Target, a ThiS family protein from unclassified Deltaproteobacteria: MAEVNIQGIFGNRFLREKFILNLKEGVSIKEVFSKIDSHLKIKFFKKNLKGLSGGIVILVNGQPVRSPSESDISIKDDDQISILRVIAGG

Starting antibody Fv (VH and VL, each numbered sequentially): VH: EVQLQQSGPELVKPGASVKMSCKASGYTFTSALIHWNKQSHGKSLEWIGYIYPRYGITGYNHKFKGKATLTVDKSSSTAYMDVRTLTSEDSAVYYCGRDDLYAFDYWGQGTTLTVSS VL: DVLMTQTPLSLPVSLGDQASISCRSSQTDDPFIYVLNLEWYLQKPGQSPKLLIYKASDRYSGVPDRFSGSGSGTDFTLKISRVEAEDLGVYYCFQDRSNRGTFGGGTKLEIK

Here is the predicted structure of the unmutated complex.
Amino acid sequence: MAEVNIQGIFGNRFLREKFILNLKEGVSIKEVFSKIDSHLKIKFFKKNLKGLSGGIVILVNGQPVRSPSESDISIKDDDQISILRVIAGG
Amino acid sequence: EVQLQQSGPELVKPGASVKMSCKASGYTFTSALIHWNKQSHGKSLEWIGYIYPRYGITGYNHKFKGKATLTVDKSSSTAYMDVRTLTSEDSAVYYCGRDDLYAFDYWGQGTTLTVSS
Amino acid sequence: DVLMTQTPLSLPVSLGDQASISCRSSQTDDPFIYVLNLEWYLQKPGQSPKLLIYKASDRYSGVPDRFSGSGSGTDFTLKISRVEAEDLGVYYCFQDRSNRGTFGGGTKLEIK
């Protein structure tokens, strides 16, 4: 099962969320973002798929994903996904 | 050496407002959130809300929206909570807590509020 | 609103016993999602609460390894393998989901 860790300020909201996605088969990062938005009842991650500027870092198994809308990465069982807002010097 | 020093006890009449403070030291005030929690005598804790001092971003428990207002003064590293339209149900110990983005890792000593006619 | 139900409300023990405290969330999740946001705090008499466990199972710095947390989704457990006098007090679970923080009702760990 894939583990999701979301931490930081996203829009005008503070998010400190950790949960497990029970995935039977591989899914795209786009689908993961849709599931995150649905779970949190927000419209943020899917809407911002193309624009990760502004200090948002996405890690899949510790490796950065710089263009998630153009990534062909399949998120699988046992993957770890971190979505962090880098809070550096203003 | 992180410390959160809260203001002293308050005795107030119903209908009034009170503003209590939480002075932070031993860390960079703008690097962490400050949360507020309420504990009525002999009861469990209730979460009130948070403030992120860097940008003044707040989030509130719906039960306390319109009742509590959270602010900060960055120059004095102090967080404030204003509680309005006091009733006896507001009598409690109020704690501030630092949130290091994982949990409340440091807590103030508490401010006792007594609302009495 | 999410309710966090702790059981038992009071847990009398002898020193050296094992102790187990349960915390259950009323919020049901999507069957594909198991939440791990859960913290445990200990409040000793006359003191502020202190952090023990965060993210369901991670011990805070300086917390003895006799404390362990487990669980996900709606059911969480705090275990103490050998209760010591310094462990006595009231234990609270806490969960924050989307700016909705809820404490459990507390479990008093006390001498039998």

All structures and changes in binding described here are predictions rather than measurements.

## Variant 1: VL S98I

Consider VL S98I, which is predicted to worsen binding relative to the starting design, the first template. In CDR-L3, the backbone of VL S98 hydrogen-bonds to target E17. The mutant cannot be placed reliably on the target, so crowding by the branched isoleucine is only a possible explanation. The template keeps serine.

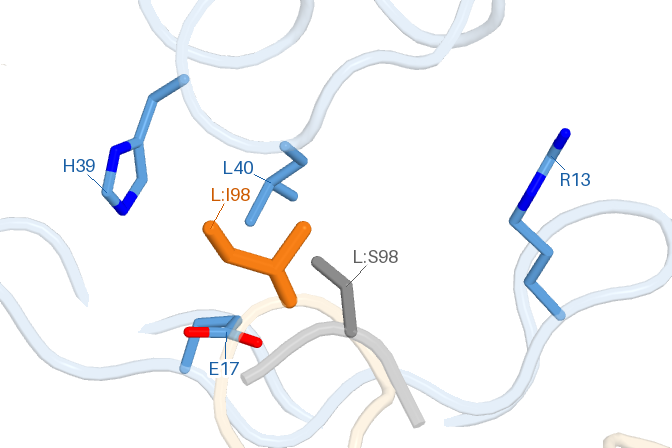
VL S98I beside target R13, E17, H39 and L40, with the old side chain gray, the new one orange and target residues blue. These views use one predicted model apiece and draw its polar contacts as dashes; the text goes by what most predictions agree on, which may be fewer bonds.

## Variant 2: VL N37D

Predicted affinity for VL N37D is compromised. In CDR-L1, VL N37 hydrogen-bonds to target E17 and to the backbone of target R16 and K18. The mutant has no dependable bound structure, but aspartate lacks the amide's hydrogen-bond donor and would plausibly repel E17. Asparagine stays.

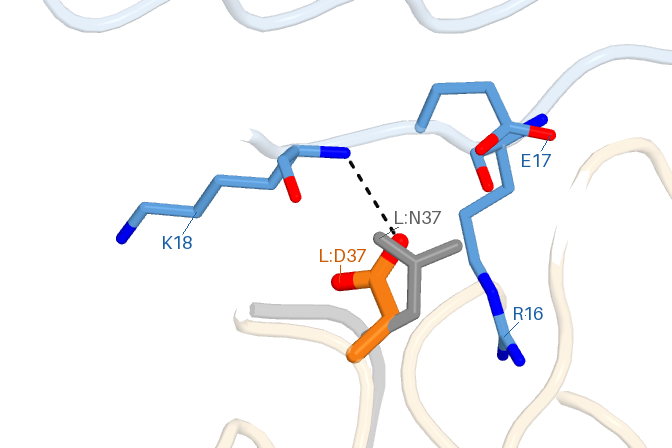
VL N37D with target R16, E17 and K18.

## Variant 3: VH L33V

With VH L33V, the design is expected to rank above the template as a binder. This CDR-H1 position rests against target F14 as either residue. VH D99 now also meets F14, the VH L101 backbone bonds to target K18, and VL F32 touches target K35, although VL D96 loses its salt bridge to target R16. The shorter side chain may let neighboring loops settle closer. This variant becomes the template.

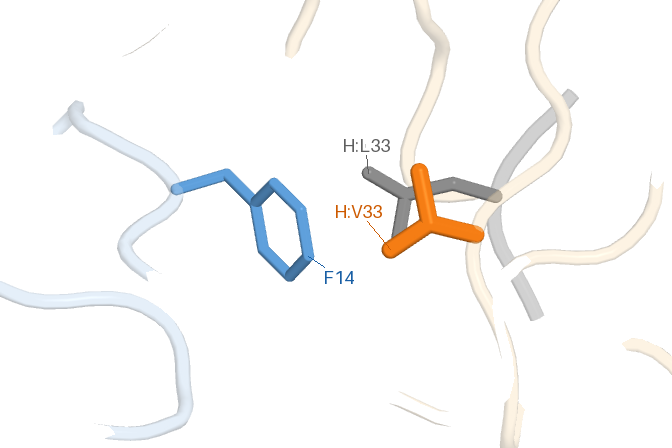
VH L33V next to target F14.

## Variant 4: VL L36Y

On trying VL L36Y, modelled binding drops sharply. In CDR-L1, VL L36 pairs backbone to backbone with target K18 and lies against target strand residues E3, K18, F19 and I20. No credible complex emerges with tyrosine, whose rigid ring may be too bulky for this pairing. The mutation is dropped.

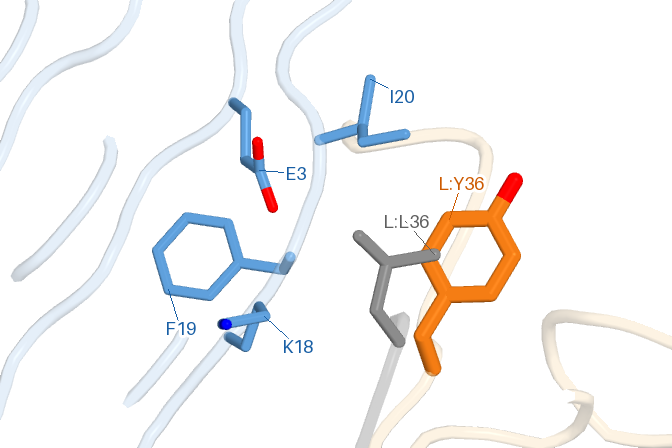
VL L36Y with target E3, K18, F19 and I20.

## Variant 5: VH Y52F + VL V35R + VL S98A

Consider VH Y52F + VL V35R + VL S98A, which weakens predicted binding. VH F52 in CDR-H2 still touches target I9 and I87, and VL A98 keeps the backbone bond to target E17. VL V35 in CDR-L1 only grazes the target, whereas arginine forms a salt bridge with E17 and a hydrogen bond with target H39.

However, VL N37 loses its packing against E17 and its bonds to the backbone of target R16 and K18. That may outweigh the gains, though no single mutation can be blamed. The template is unchanged.

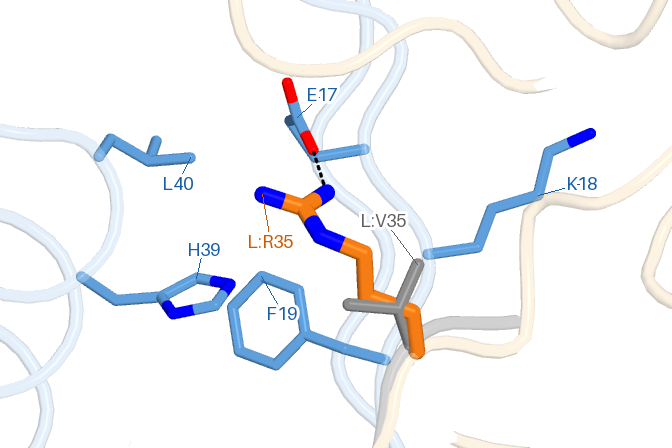
VL V35R among target E17, K18, F19, H39 and L40.

## Variant 6: VL L36R

Computed affinity for VL L36R is reduced. Arginine preserves the backbone pairing with target K18 and contact with target I20, but gives up leucine's contacts with target E3 and F19. VL N37 and VH L101 lose hydrogen bonds to the strand carrying K18, which a new bond from VL S98 to the target L40 backbone apparently cannot offset. Leucine stays.

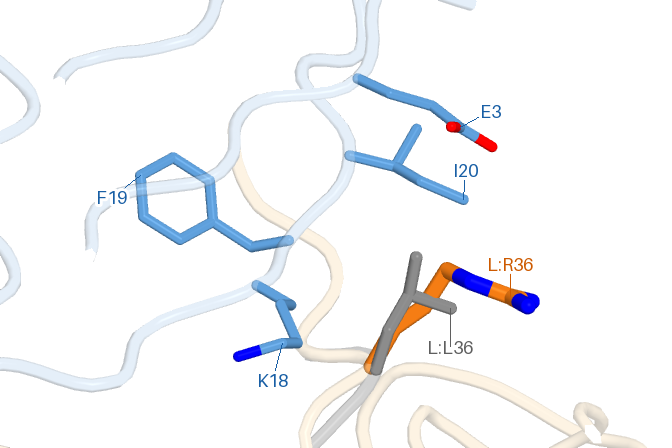
VL L36R beside target E3, K18, F19 and I20.

## Variant 7: VH L101F

With VH L101F, the design is predicted to outrank the template. Leucine at this CDR-H3 position touches target Q7 and F14, and phenylalanine extends that contact to target G8, I9 and I87. Covering more of this largely nonpolar patch probably compensates for the loss of the position's backbone bonds to target Q7 and K18. The mutation joins the template.

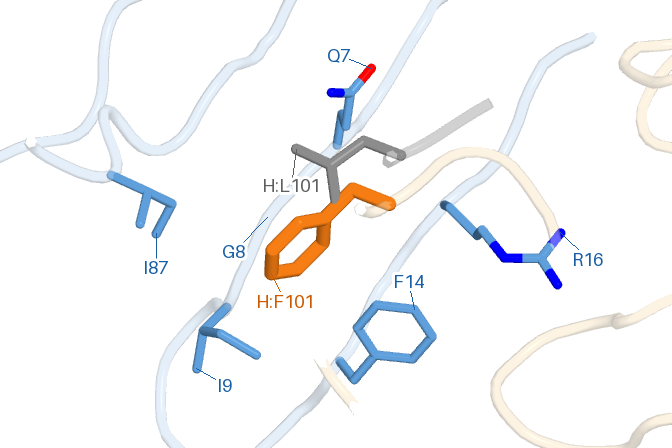
VH L101F with target Q7, G8, I9, F14, R16 and I87.

## Variant 8: VL Y34F

When VL Y34F is tried, modelled binding holds about steady. This CDR-L1 residue keeps its backbone pairing with target I20, while its packing shifts from I20 to target M1. The hydroxyl therefore seems to contribute little. The template retains tyrosine.

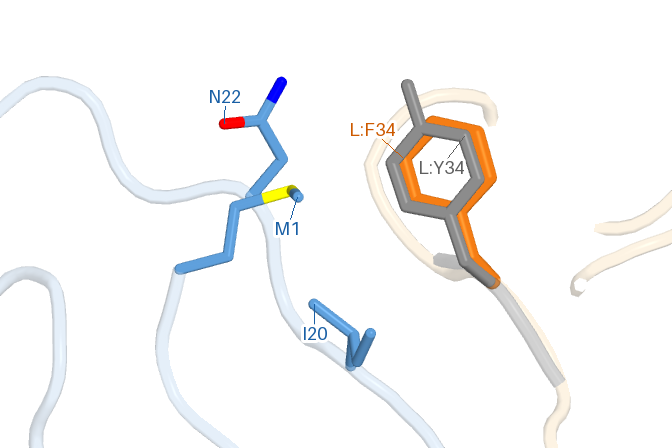
VL Y34F near target M1, I20 and N22.

## Variant 9: VH D99S

Consider VH D99S, which is predicted to worsen binding greatly. In CDR-H3, VH D99 forms a salt bridge with target R16 and lies against target F14. The short, neutral serine hardly reaches R16, and VH F101 loses contact with target G8, I9 and F14. Aspartate thus appears both to balance the arginine's charge and to position the loop, and it stays.

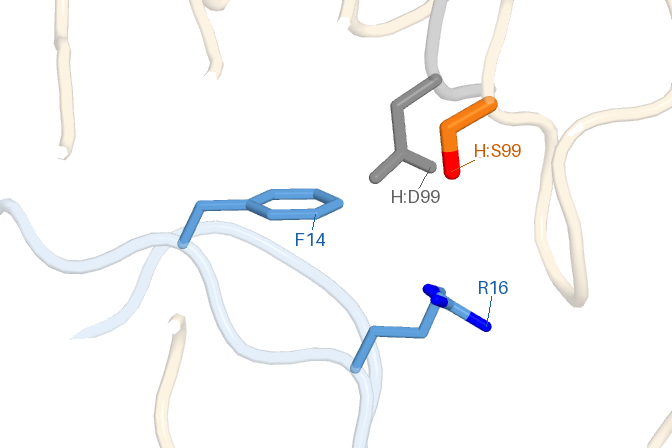
VH D99S with target F14 and R16.

## Variant 10: VH Y50E + VL Y34F + VL L36G

Predicted affinity for VH Y50E + VL Y34F + VL L36G is severely compromised. In the template, VH Y50 of CDR-H2 rests on target F14 and bonds to its backbone, while VL Y34 and L36 pair with target I20 and K18. The mutant yields no trustworthy complex.

Since VL Y34F is neutral alone, suspicion falls on the others: glutamate puts a charge beside a nonpolar ring, and glycine may loosen the paired backbone. None is carried forward.

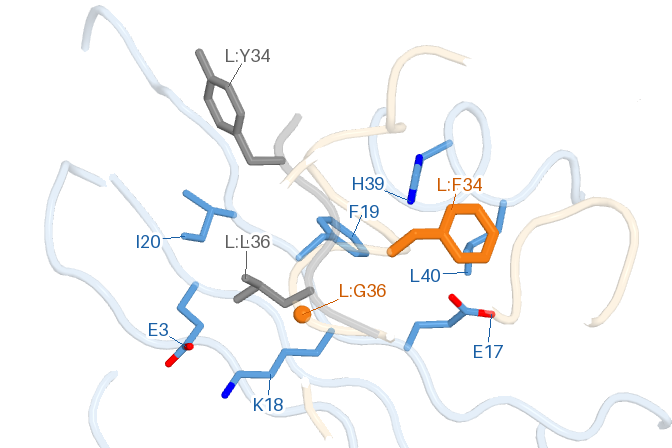
VL Y34F + VL L36G laid onto the template's pose, with target E3, E17, K18, F19, I20, H39 and L40.

## Variant 11: VL F32D

With VL F32D, the design ranks above the template in predicted binding. This CDR-L1 position keeps its backbone pairing with target N22, and aspartate adds packing against N22 and a salt bridge to target K35. Nearby, VL D30 also pairs with K35 and VL D29 with target K41, although VL N37 loses its bond to target E17. A more acidic loop seems to suit these lysines. This is the new template.

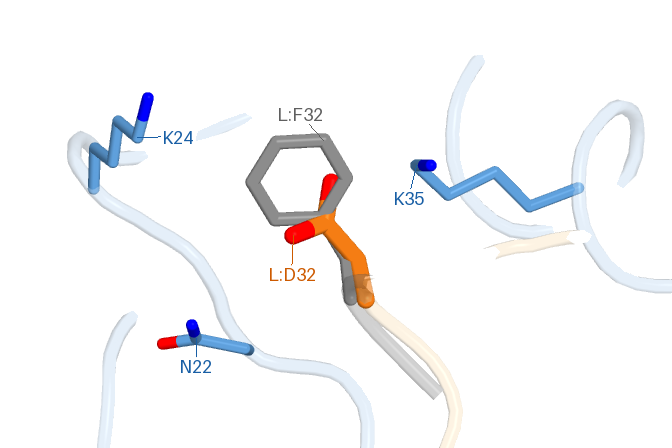
VL F32D beside target N22, K24 and K35.

## Variant 12: VH Y50W + VH Y102S + VH A103H

On trying VH Y50W + VH Y102S + VH A103H, computed binding stays roughly level. Tryptophan gives up tyrosine's bond to the target F14 backbone but spreads over target I9, N12, R13 and F14, possibly an even trade. VH positions 102 and 103 in CDR-H3 only skim the target near R16, before and after. The template stands.

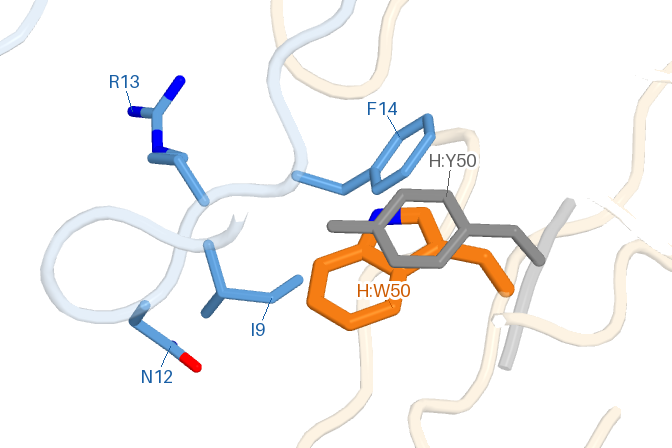
VH Y50W with target I9, N12, R13 and F14.

## Variant 13: VL V35M + VL E39Q + VL D96F

Consider VL V35M + VL E39Q + VL D96F, which makes predicted binding much worse. From previously marginal positions, VL M35 reaches target F19 and VL F96 reaches target F14 and R16. But glutamine cannot keep the salt bridge between VL E39 and R16, and VH Y50, D99 and F101 lose contacts with target F14 or I9. The missing charge is a plausible cause, though it is not tested alone. The set is discarded.

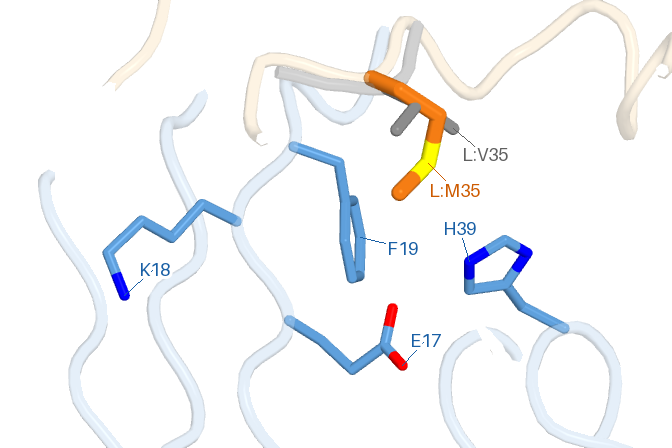
VL V35M near target E17, K18, F19 and H39.

## Variant 14: VL L36A

Expected affinity for VL L36A is essentially unaltered. Alanine loses contact with target F19 but still pairs with the target K18 backbone and touches K18 and target I20. Given the tyrosine and arginine results, this position seems to tolerate trimming better than enlargement. The template keeps leucine.

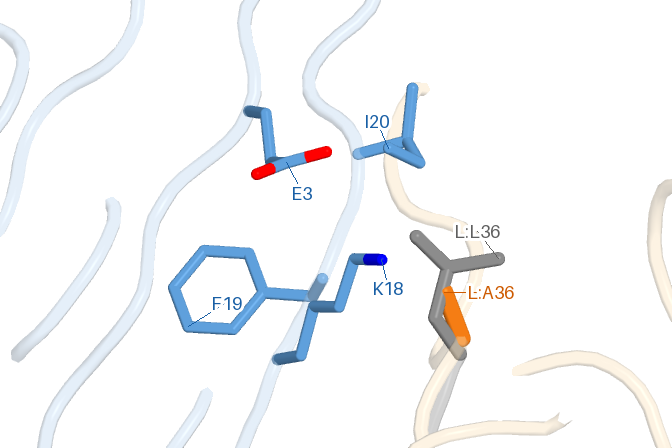
VL L36A with target E3, K18, F19 and I20.

## Variant 15: VH Y50W + VL D96F + VL S98A

With VH Y50W + VL D96F + VL S98A, the design is predicted to bind better than the template. VH W50 trades the bond to the target F14 backbone for contact across target I9, R13 and F14. In CDR-L3, VL F96 replaces a scarcely engaged aspartate and lies against F14 and target R16. VL A98 keeps the backbone bond to target E17 but sheds serine's bonds to target R13 and L40.

Aromatic enclosure of F14 may explain the gain, with VL E39 intact this time. Each mutation also appears in a neutral or poorer combination, so the credit belongs to the set, which enters the template.

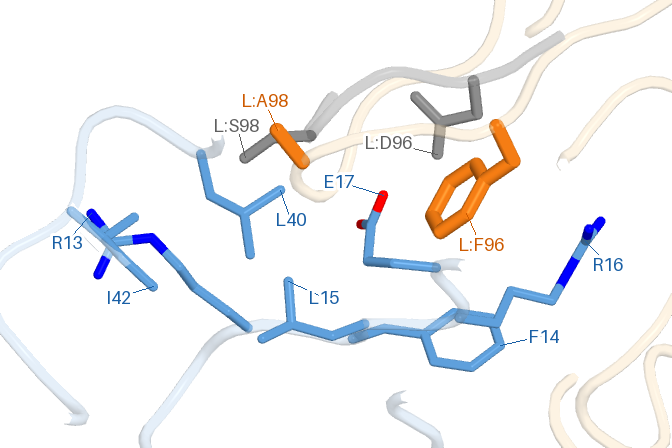
VL S98A + VL D96F with target R13, F14, L15, R16, E17, L40 and I42.

## Variant 16: VH A103H

When VH A103H is tried alone, modelled binding barely moves. Alanine only brushes target R16, and histidine finds no lasting contact. Neighboring VH Y102 exchanges a backbone bond to R16 for contact with target Q7. The position appears peripheral, and alanine stays.

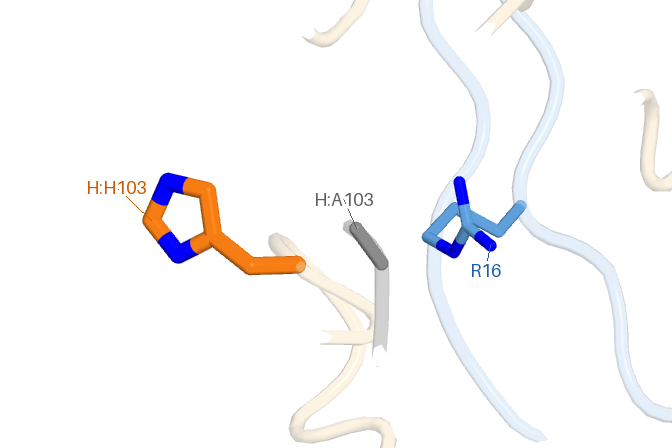
VH A103H near target R16.

## Variant 17: VH V33M

Consider VH V33M, which leaves predicted binding about the same. Methionine keeps valine's contact with target F14 and also reaches target I9. VH I57 gains contact with I9 while VH W50 loses it, suggesting that packing is mostly redistributed. Valine stays.

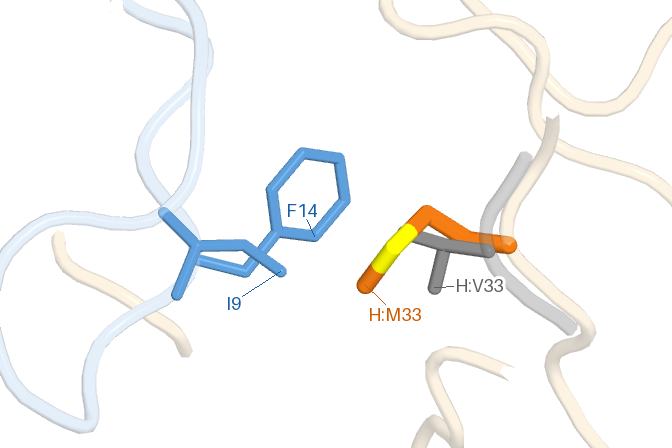
VH V33M with target I9 and F14.

## What the target wants from a binder

The best design overall carries VH L33V + VH Y50W + VH L101F + VL F32D + VL D96F + VL S98A: VH: EVQLQQSGPELVKPGASVKMSCKASGYTFTSAVIHWNKQSHGKSLEWIGWIYPRYGITGYNHKFKGKATLTVDKSSSTAYMDVRTLTSEDSAVYYCGRDDFYAFDYWGQGTTLTVSS VL: DVLMTQTPLSLPVSLGDQASISCRSSQTDDPDIYVLNLEWYLQKPGQSPKLLIYKASDRYSGVPDRFSGSGSGTDFTLKISRVEAEDLGVYYCFQFRANRGTFGGGTKLEIK

Its predicted binding is far better than that of the starting design, and its interface is modelled with moderate confidence.

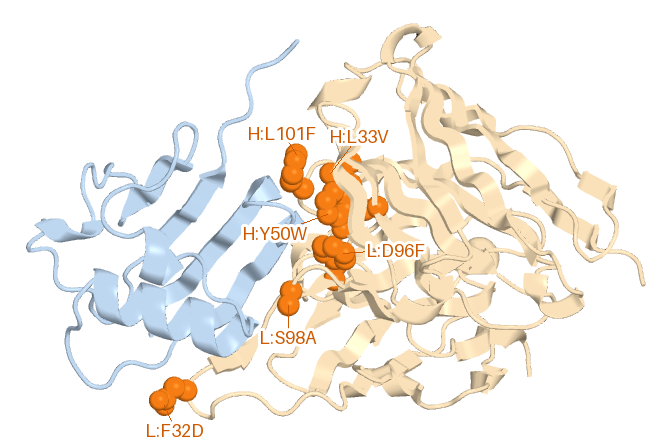
The whole final complex, with the target pale blue, the binder pale orange and side chains that differ from the start as orange spheres.

The predictions favor a nonpolar, largely aromatic surround for target F14 and nearby I9: valine or methionine at VH 33, phenylalanine at VH 101, and VH W50 with VL F96, a pair favored in combination with VL A98. They also favor acidic partners for target R16, clearly at VH D99 and probably at VL E39.

Along the target stretch from K18 to N22, they favor backbone pairing through VL 32, 34, 36 and 37. Aspartate suits VL 32 near target K35, tyrosine or phenylalanine suits VL 34, leucine or alanine suits VL 36, and asparagine suits VL 37. VL I33 covers target F19, L21 and H39, though no alternative is tested.

The predictions argue against removing the acids that hold target R16, placing tyrosine or arginine at VL 36, putting aspartate at VL 37 beside target E17, or enlarging VL 98 to isoleucine. VH Y50E, VL L36G and VL V35R are also suspect, but that evidence comes only from combinations.